# Shaping a nanobody against a PRC-barrel protein

The target is a PRC-barrel domain-containing protein from Bacillota: MAKASDLRKDVIDIRTGRRLGELIDVEIDEKSGRITAIIVPGEGRWFGLWGGGPDIVIPWTKIVCIGPDCILVEIERPMPV

The starting binder is a nanobody of 124 residues: EVQLVESGGGLVQPGGSLRLSCAASRFTSIFRRMYWVRQAPGKGLEWVSEINGFNGRTKYPDSVKGRFTISRDNAKNTLYLQMNSLRPEDTAVYYCAAERAVVVDEEDDDYYYRGQGTLVTVSS

The two are predicted to dock like this:
């Protein structure tokens, strides 16, 4: 049985090797109770002024592996800025 | 199409109170965070409040903490800013702003939104 806290790991895109951030939230299908996406934080508050970006939603289907130290994902398109 | 429209600005004496409203055409799950920001004449934008769209937690900078309160009414698609103990340095155009999350590998036009602003003048 995995706890939600077990998912608080760095999320890394395997195509670029880029660290996307640490998981801060998940999306859950209320009917099934299954996790449908993970969420990593954007870079800042109202990113247009402070150089940050929006929060990023990564669908569960993009997860390649949940390892002991990190979560590996595969993102096919460049992230918007 | 999401639009944000601010109202409630005006002229108020120091020490007074004012409540700003921000009507949204669509409000709910699309927004992760909502904000009030302000721009004083000749100055840059300053963040003055934030509410988390998921859990409702609020944050304020020290310059307004204890005087300003952000809140929202999801049934009315409206964000509020209650401003108490107003000071001349609070004079600014106040903007409602919101951020949506970006879903990887989906096409998106914008991930942040800002209204046109409402002027608040605090003067004797």
């Amino acid at each position: 049985m995995a706890k939600a806290s077990d998912l608080r790991k760095d999320v890394i895109d395997i195509r670029t090797g880029r660290r996307l951030g640490e998981l801060i939230d998940v999306e859950i299908d209320e009917k099934s109770g299954r996790i449908t996406a993970i969420i990593v934080p954007g870079e800042g508050r109202w990113f247009g002024l402070w150089g940050g970006g929006p929060d990023i939603v990564i669908p569960w289907t993009k997860i390649v592996c949940i390892g002991p130290d990190c979560i590996l994902v595969e993102i096919e398109r460049p992230m918007p800025v | 199409e999401v639009q944000l429209v601010e109202s409630g600005g005006g002229l108020v004496q120091p020490g007074g109170s004012l409540r700003l409203s921000c009507a949204a055409s669509r409000f709910t799950s699309i927004f992760r965070r909502m904000y009030w920001v302000r721009q004083a004449p000749g100055k840059g934008l300053e963040w003055v409040s934030e509410i988390n769209g998921f859990n409702g937690r609020t944050k304020y900078p020290d310059s307004v903490k204890g005087r300003f309160t952000i809140s929202r009414d999801n049934a009315k698609n409206t964000l509020y800013l209650q401003m108490n103990s107003l000071r001349p340095e609070d004079t600014a155009v106040y903007y409602c702003a919101a951020e949506r999350a970006v879903v990887v590998d989906e096409e998106d036009d914008d991930y942040y939104y800002r209204g046109q602003g409402t002027l608040v003048t605090v003067s004797s």

The target surface considered here includes two strand segments, Ile24 to Ile28 and Asp55 to Pro59, and loop residues between Ile75 and Val81. It mixes hydrophobic and charged side chains. All structures and outcomes below are computed from models of the interface, and none is measured.

Residues are numbered sequentially along each chain, without an antibody numbering scheme. Mutations are always in the binder, whose three variable loops are CDR1, CDR2 and CDR3. Each candidate is made from the running best and compared with it. At first this is the starting design, which cannot be placed reliably on the target, so its contacts are unknown.

## CDR3 and its neighbouring loops

The first candidate, Ala97Ile/Val104Trp/Tyr111Phe, enlarges two CDR3 side chains and removes a hydroxyl from a third. This combination tends to worsen predicted binding and is set aside. Its position on the target is uncertain, so no contact explains the result.

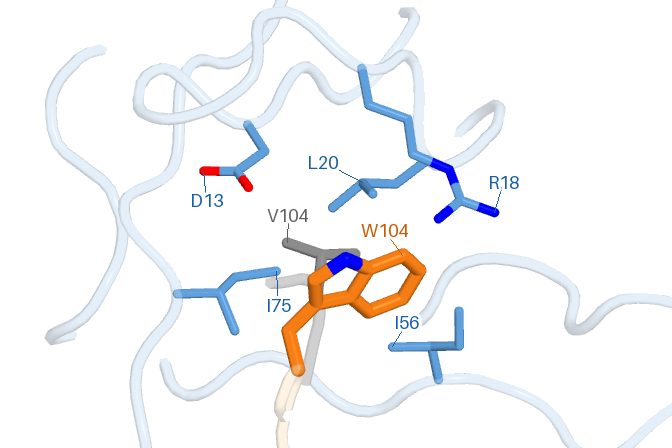
Val104Trp, with the old binder laid onto the new pose, showing the old side chain in gray, the new one in orange, and target Asp13, Arg18, Leu20, Ile56 and Ile75 in blue. In every panel, a dashed line is a polar contact in that particular model; the text goes by what most predictions agree on, which may be fewer bonds.

Tyr35Thr/Glu50Asp/Val102Ala shortens one side chain in each CDR while keeping the negative charge at position 50. It is a predicted loss for binding. No dependable pose emerges, and the three effects cannot be separated.

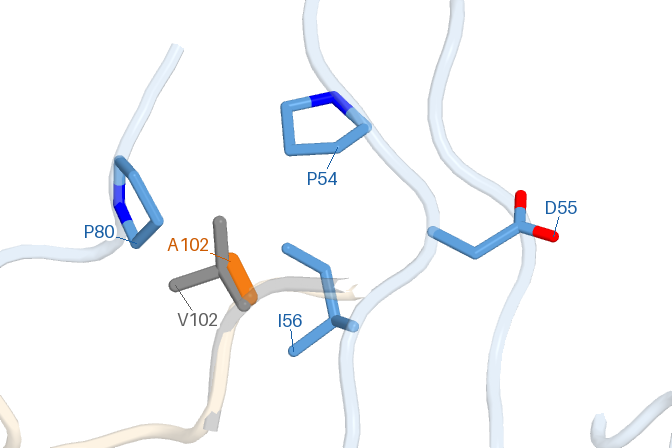
Val102Ala with target Pro54, Asp55, Ile56 and Pro80.

Ala101Asn/Val102Ser/Val103Leu puts two polar residues and a leucine into a hydrophobic stretch of CDR3. For this variant, the computed strength of binding shrinks, and the placement stays unresolved. Valine favors an extended backbone, so losing two may make the loop less strand-like.

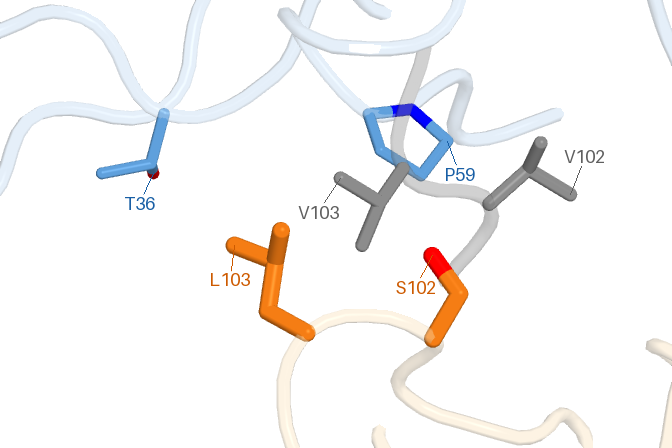
Val102Ser and Val103Leu with target Thr36 and Pro59, the old binder laid onto the new pose.

Tyr112Asn exchanges an aromatic ring near the end of CDR3 for a small amide. Predicted affinity, with the running best as reference, is roughly maintained. The pose is still uncertain, but the ring seems to matter little in this background. The mutation is not carried forward.

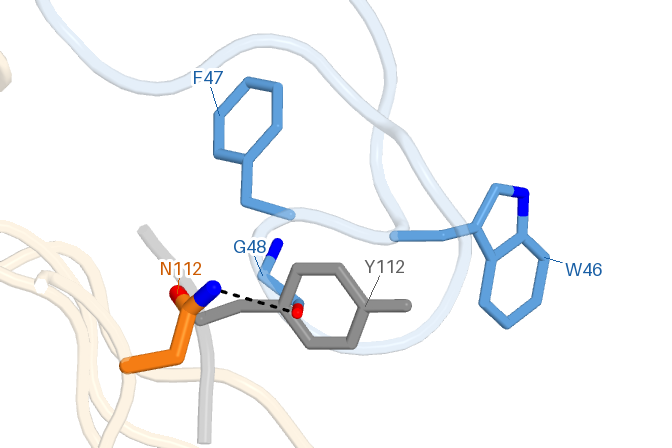
Tyr112Asn with target Trp46, Phe47 and Gly48.

Glu106Leu places a hydrophobic side chain in the acidic stretch of CDR3. Carrying it, the modelled complex appears less stable than the running best. There are no trustworthy contacts to say whether the lost charge or the added leucine is responsible.

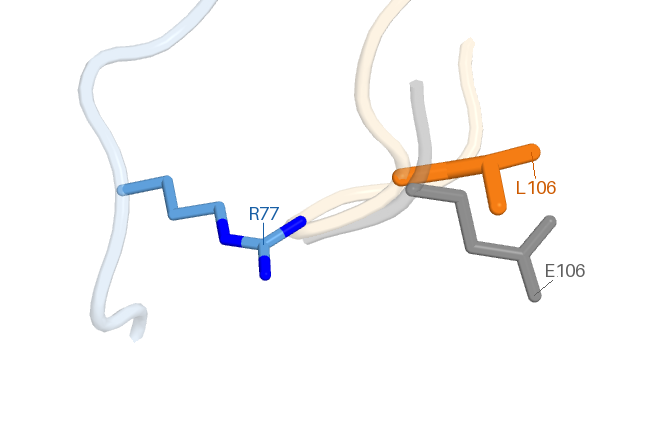
Glu106Leu with target Arg77.

Glu50Arg reverses a charge at the start of CDR2. Introducing it is expected to lower binding to the target. The binder again lacks a settled position, leaving the cause open.

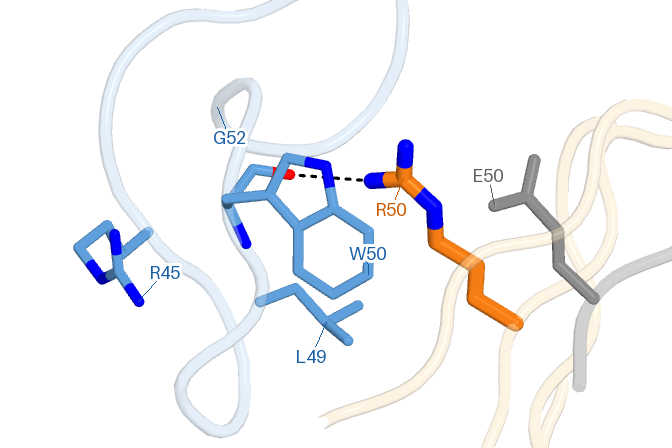
Glu50Arg with target Arg45, Leu49, Trp50 and Gly52.

Consider Asp105His, which replaces a CDR3 carboxylate with a mostly neutral ring. It tends to worsen computed binding. The short acidic side chain may be useful here, although this uncertain model identifies no partner for it.

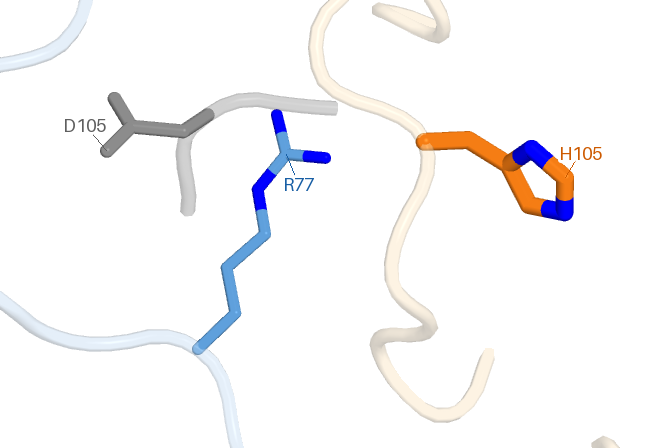
Asp105His with target Arg77, the old binder laid onto the new pose.

Val102Trp/Val103Phe/Asp105Tyr brings three large aromatic side chains into CDR3. The set is a loss for modelled binding and yields no reliable pose. Aromatic rings generally help only where a matching surface can receive them, and these may find none.

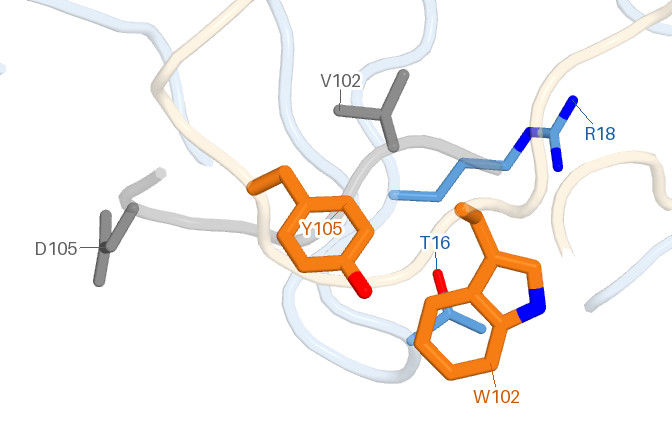
Val102Trp and Asp105Tyr with target Thr16 and Arg18, the old binder laid onto the new pose.

Val104Phe/Asp105Val makes the middle of CDR3 bulkier and more hydrophobic. For this variant, the predicted strength of binding shrinks. Contacts cannot be assigned, but every candidate that removes the charge at position 105 has now fared worse.

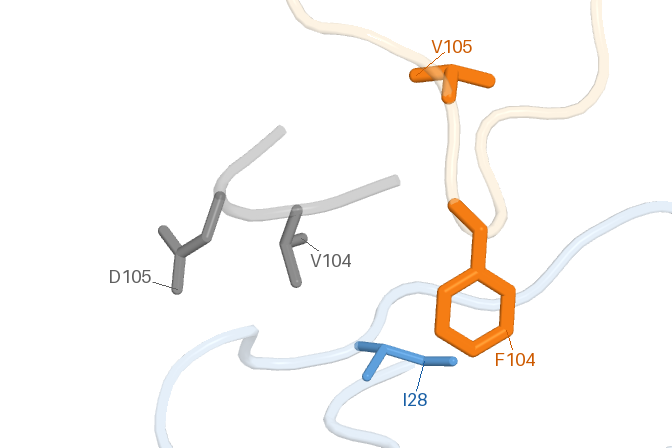
Val104Phe and Asp105Val with target Ile28, the old binder laid onto the new pose.

Arg32Lys/Val102Leu/Val103Ser swaps one positive residue for another in CDR1 and replaces two CDR3 valines. Computed affinity following these mutations decreases relative to the running best. The complex remains poorly defined and offers no structural explanation.

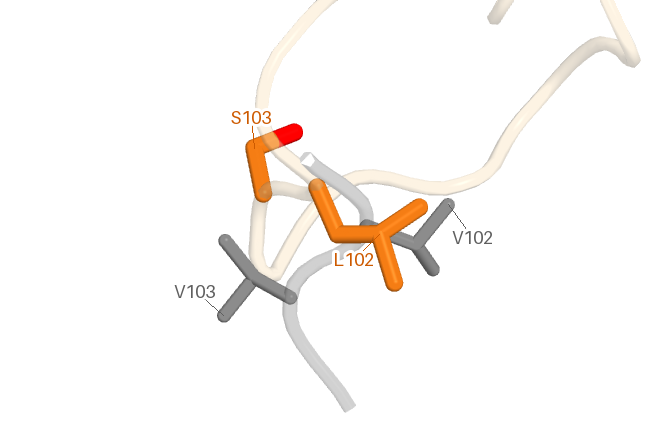
Val102Leu and Val103Ser, with no target residue close enough to be drawn.

## The start of CDR2 and the middle of CDR3

Glu50Gln/Val104Glu removes a negative charge from CDR2 and adds one to CDR3. With this pair, the predicted complex appears less stable than the running best, and its geometry is unsettled. Position 104 may prefer a compact hydrophobic residue, though it has never been changed alone. The starting design remains the running best.

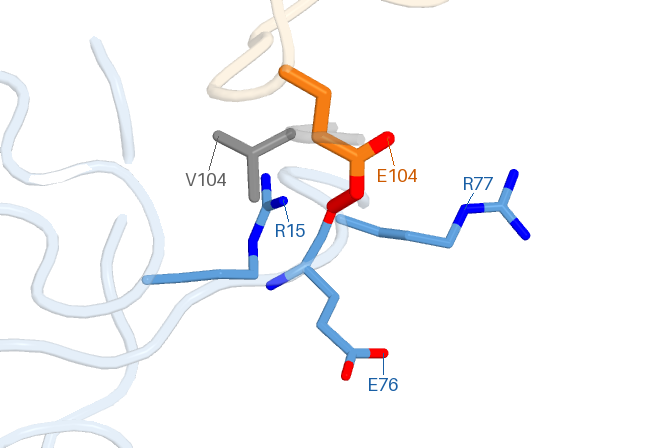
Val104Glu with target Arg15, Glu76 and Arg77, the old binder laid onto the new pose.

Asn52Thr replaces an amide in CDR2 with a small, beta-branched side chain bearing a hydroxyl. Introducing it is predicted to raise binding greatly, and this candidate becomes the running best. The binder now adopts a definite pose, yet Thr52 makes no steady contact with the target, so direct contacts do not explain the gain. Threonine may instead act on the shape of the loop.

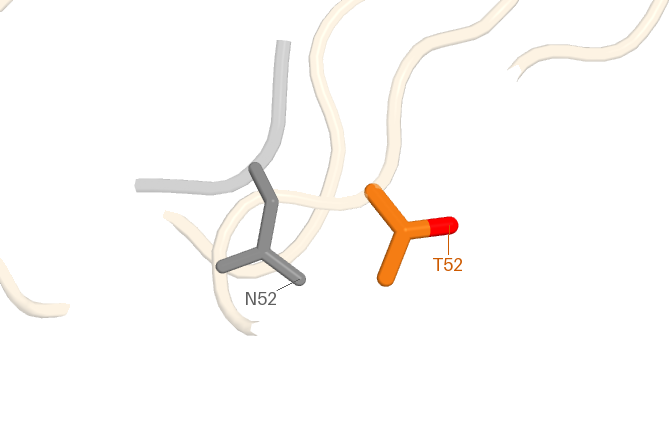
Asn52Thr, with no target residue close enough to be drawn.

## CDR1 and CDR3 around target Asp55

Consider Ala101Gly, which removes a methyl group from a CDR3 residue that rests against target Asp55. It tends to worsen predicted binding. Gly101 only grazes target Asp55 and Val57. Binder Arg33 loses its hydrogen bond to the backbone of target Gly42, although binder Glu107 gains contact with target Arg77. Poorer packing and a more flexible backbone are plausible causes, and alanine stays.

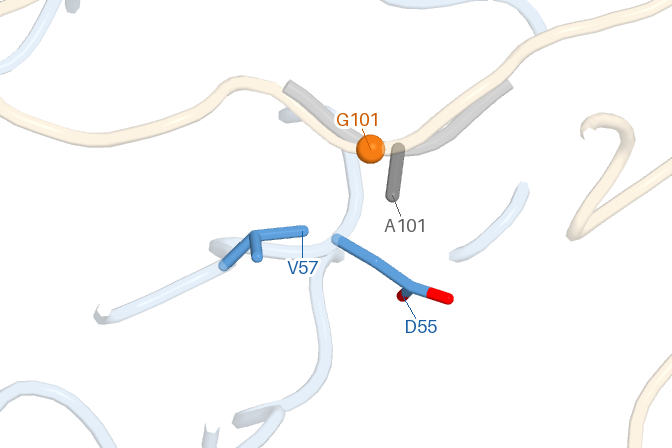
Ala101Gly with target Asp55 and Val57.

Arg32Ser/Tyr35Arg changes two CDR1 residues. Binder Arg32 forms salt bridges with target Asp25 and Asp55 and lies against target Ile39, while binder Tyr35 hydrogen-bonds to the backbone of target Arg45. The pair is a predicted loss for binding.

Ser32 touches and hydrogen-bonds to target Asp55, and Arg35 leans on target Trp46. Binder Arg33 loses contact with target Gly42 and Gly44, as does binder Val37 with target Trp46. Giving up the salt bridges probably contributes, but neither mutation is tested alone.

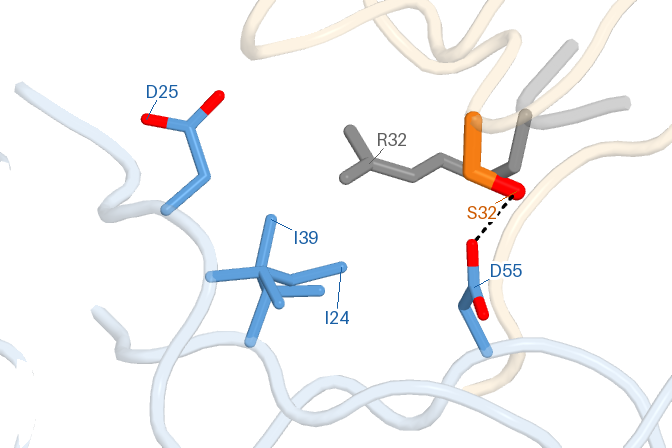
Arg32Ser with target Ile24, Asp25, Ile39 and Asp55.

Glu99Gln neutralizes a CDR3 residue that only brushes target Gly44, Arg45, Gly53 and Pro54. For this variant, the computed strength of binding persists at about the same level, and the running best is unchanged. The pose shifts, and Gln99 hydrogen-bonds to the backbone of target Gly52. Meanwhile, binder Arg33 parts from target Gly42 and Gly44, and binder Tyr35 loses its bond to target Arg45. The gain and the losses appear to cancel.

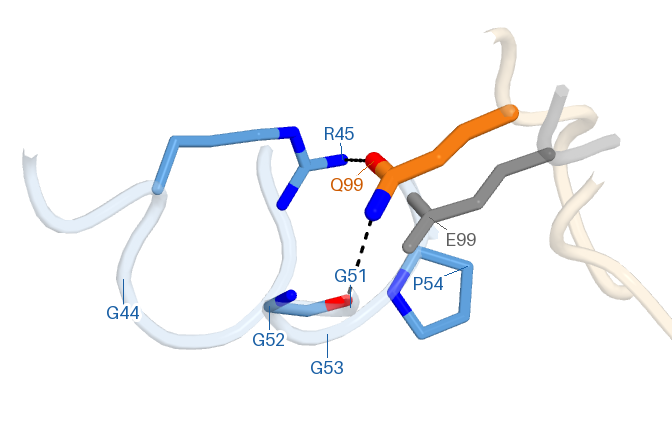
Glu99Gln with target Gly44, Arg45 and Gly51 to Pro54.

Glu99Gln/Ala101Pro/Asp105Glu combines that mutation with two more in CDR3. Binder Ala101 rests on target Asp55. Binder Asp105 forms a salt bridge with target Lys62, touches target Ile75 and the like-charged Glu76, and hydrogen-bonds to the target backbone at Glu76 and Arg77. Predicted affinity, with the running best as reference, decreases.

In a shifted pose, Glu105 keeps those interactions and Pro101 touches target Asp55 and Val57. Gln99 meets target Trp46 and Pro54 and again bonds to target Gly52. The binder also gains packing against target Phe47 and Leu49, while its Arg32 stops packing against target Asp55 and its Arg33 leaves target Gly42 and Gly44. These mixed changes do not clearly explain the result. One possibility is that proline, with its restricted backbone, fits this stretch poorly.

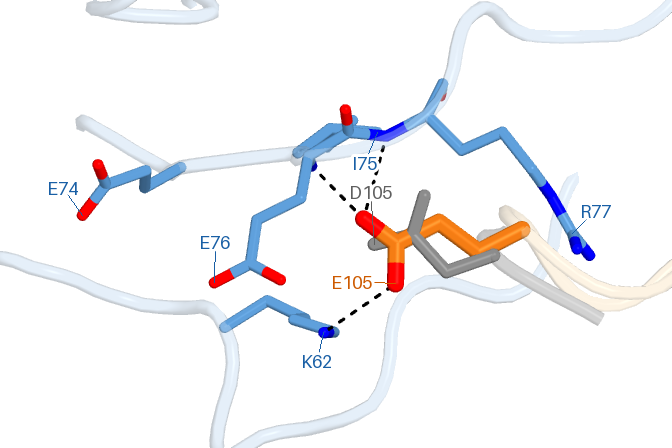
Asp105Glu with target Lys62 and Glu74 to Arg77.

Arg32Lys, now on its own, keeps the positive charge of the residue that bridges target Asp25 and Asp55 and touches target Ile39. Carrying it, the modelled complex appears far less stable than the running best, and the binder can no longer be placed reliably. Charge alone seems insufficient. The broad guanidinium group of arginine can probably span the two carboxylates in a way that neither lysine nor serine can, and Arg32 is retained.

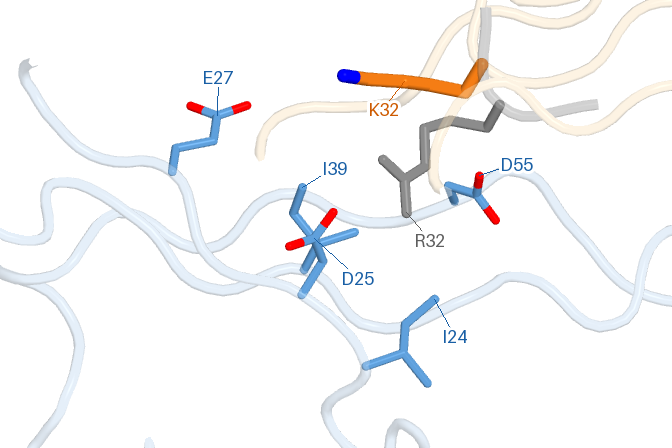
Arg32Lys with target Ile24, Asp25, Glu27, Ile39 and Asp55.

## CDR2 and the two ends of CDR3

Gly53Ala/Glu99Gln adds a methyl group at a CDR2 position with no steady target contact and again replaces the lightly engaged Glu99. Introducing the pair is expected to raise binding, and both mutations join Asn52Thr in the running best.

Ala53 has no steady target contact either. Gln99 lies against target Trp46 and bonds to the backbone of target Gly52, while binder Trp47 gains contact with target Leu49. Binder Arg33 and Tyr35 lose the same contacts as with Glu99Gln alone. Because that single mutation was about neutral, the comparison points to Gly53Ala, at least in the presence of Gln99. Alanine may help by restricting the flexibility of CDR2.

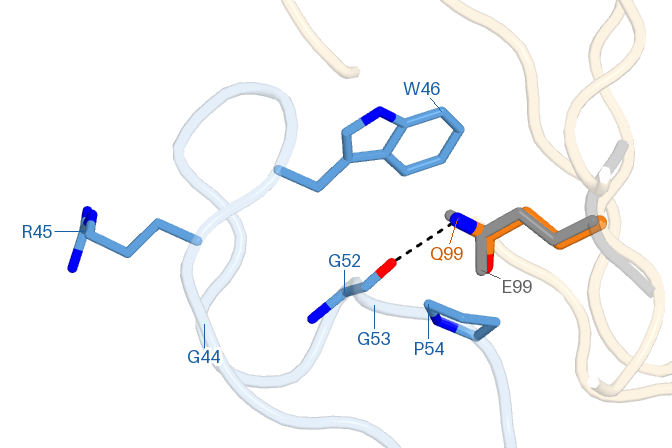
Glu99Gln with target Gly44 to Trp46 and Gly52 to Pro54.

Consider Asn55Phe/Arg57Thr/Tyr112Asp. Binder Asn55 and Arg57, in CDR2, have no lasting contact with the target, whereas Tyr112, in CDR3, sits against target Trp46 and Phe47. The combination tends to improve predicted binding and becomes the running best.

The pose shifts, and Phe55 settles against target Ala4, Arg8 and Leu23 to Val26. Thr57 hydrogen-bonds to target Arg8, and Asp112 touches target Trp50. Target Asp25 now contacts binder Thr52 and forms hydrogen bonds with the binder backbone at Ala53, Phe54 and Phe55. In exchange, binder Arg32 gives up its salt bridge to that aspartate and its packing against target Ile39 and Asp55.

The phenyl ring plausibly covers a largely hydrophobic patch, and removing the positive charge at binder position 57 may ease the approach to target Arg8. Since the three mutations arrive together, none can be given the credit alone.

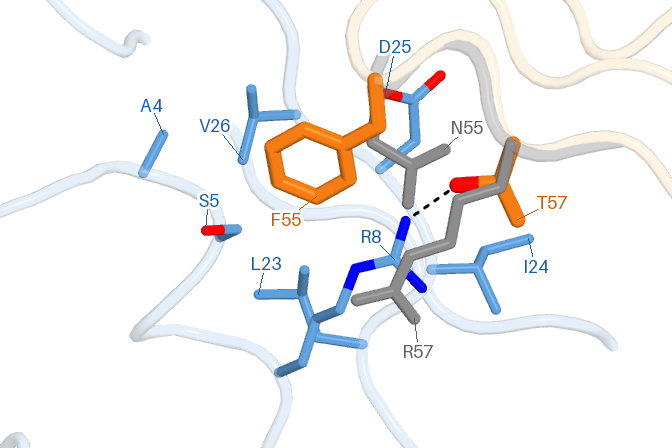
Asn55Phe and Arg57Thr with target Ala4, Ser5, Arg8 and Leu23 to Val26, the old binder laid onto the new pose.

## The interface as a whole

The best design overall carries Asn52Thr/Gly53Ala/Asn55Phe/Arg57Thr/Glu99Gln/Tyr112Asp: EVQLVESGGGLVQPGGSLRLSCAASRFTSIFRRMYWVRQAPGKGLEWVSEITAFFGTTKYPDSVKGRFTISRDNAKNTLYLQMNSLRPEDTAVYYCAAQRAVVVDEEDDDYDYRGQGTLVTVSS

It is predicted to bind far better than the starting design, and its interface is modelled with moderate confidence.

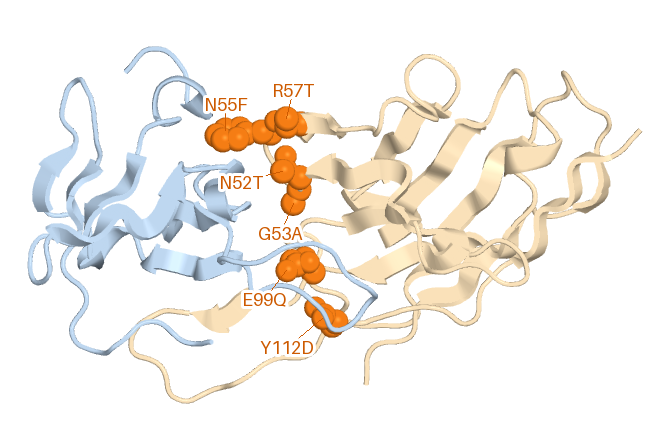
The whole final complex, with the target in pale blue, the binder in pale orange and the side chains that differ from the start as orange spheres.

The predictions favor a binder whose CDR3 runs alongside a target strand. Binder Arg100, Val102 and Val104 pair backbone to backbone with target Asp55 and Val57. Compact, beta-branched hydrophobic residues suit this stretch: Val102 meets target Pro54 and Pro80, Val103 meets target Val57 and Pro59, and Val104 meets target Ile58, Ile75 and Met79. Complementary charges flank it, with binder Asp105 pairing with target Lys62, binder Glu107 with target Arg77, and binder Arg33 with target Asp55. The amide-bearing Gln99 adds a hydrogen bond to the backbone of target Gly53.

In CDR2, the models favor small residues, threonine at 52 and alanine at 53, in a loop that offers its backbone to target Asp25. Aromatic rings cover the surface nearby, with binder Phe54 on target Val26 and Ile28 and binder Phe55 on the patch around target Leu23. A neutral hydrogen-bonding residue at binder position 57 suits target Arg8.

The predictions argue against glycine at binder position 101, histidine at 105, leucine at 106 and arginine at 50. They also favor keeping arginine at 32, although it was tested only before its contacts changed. Combinations that replace the valines at 102 to 104 with larger, smaller or polar residues all fare worse in the starting background. On this target, the models favor keeping that CDR3 stretch slim and strand-like and placing aromatic bulk in CDR2.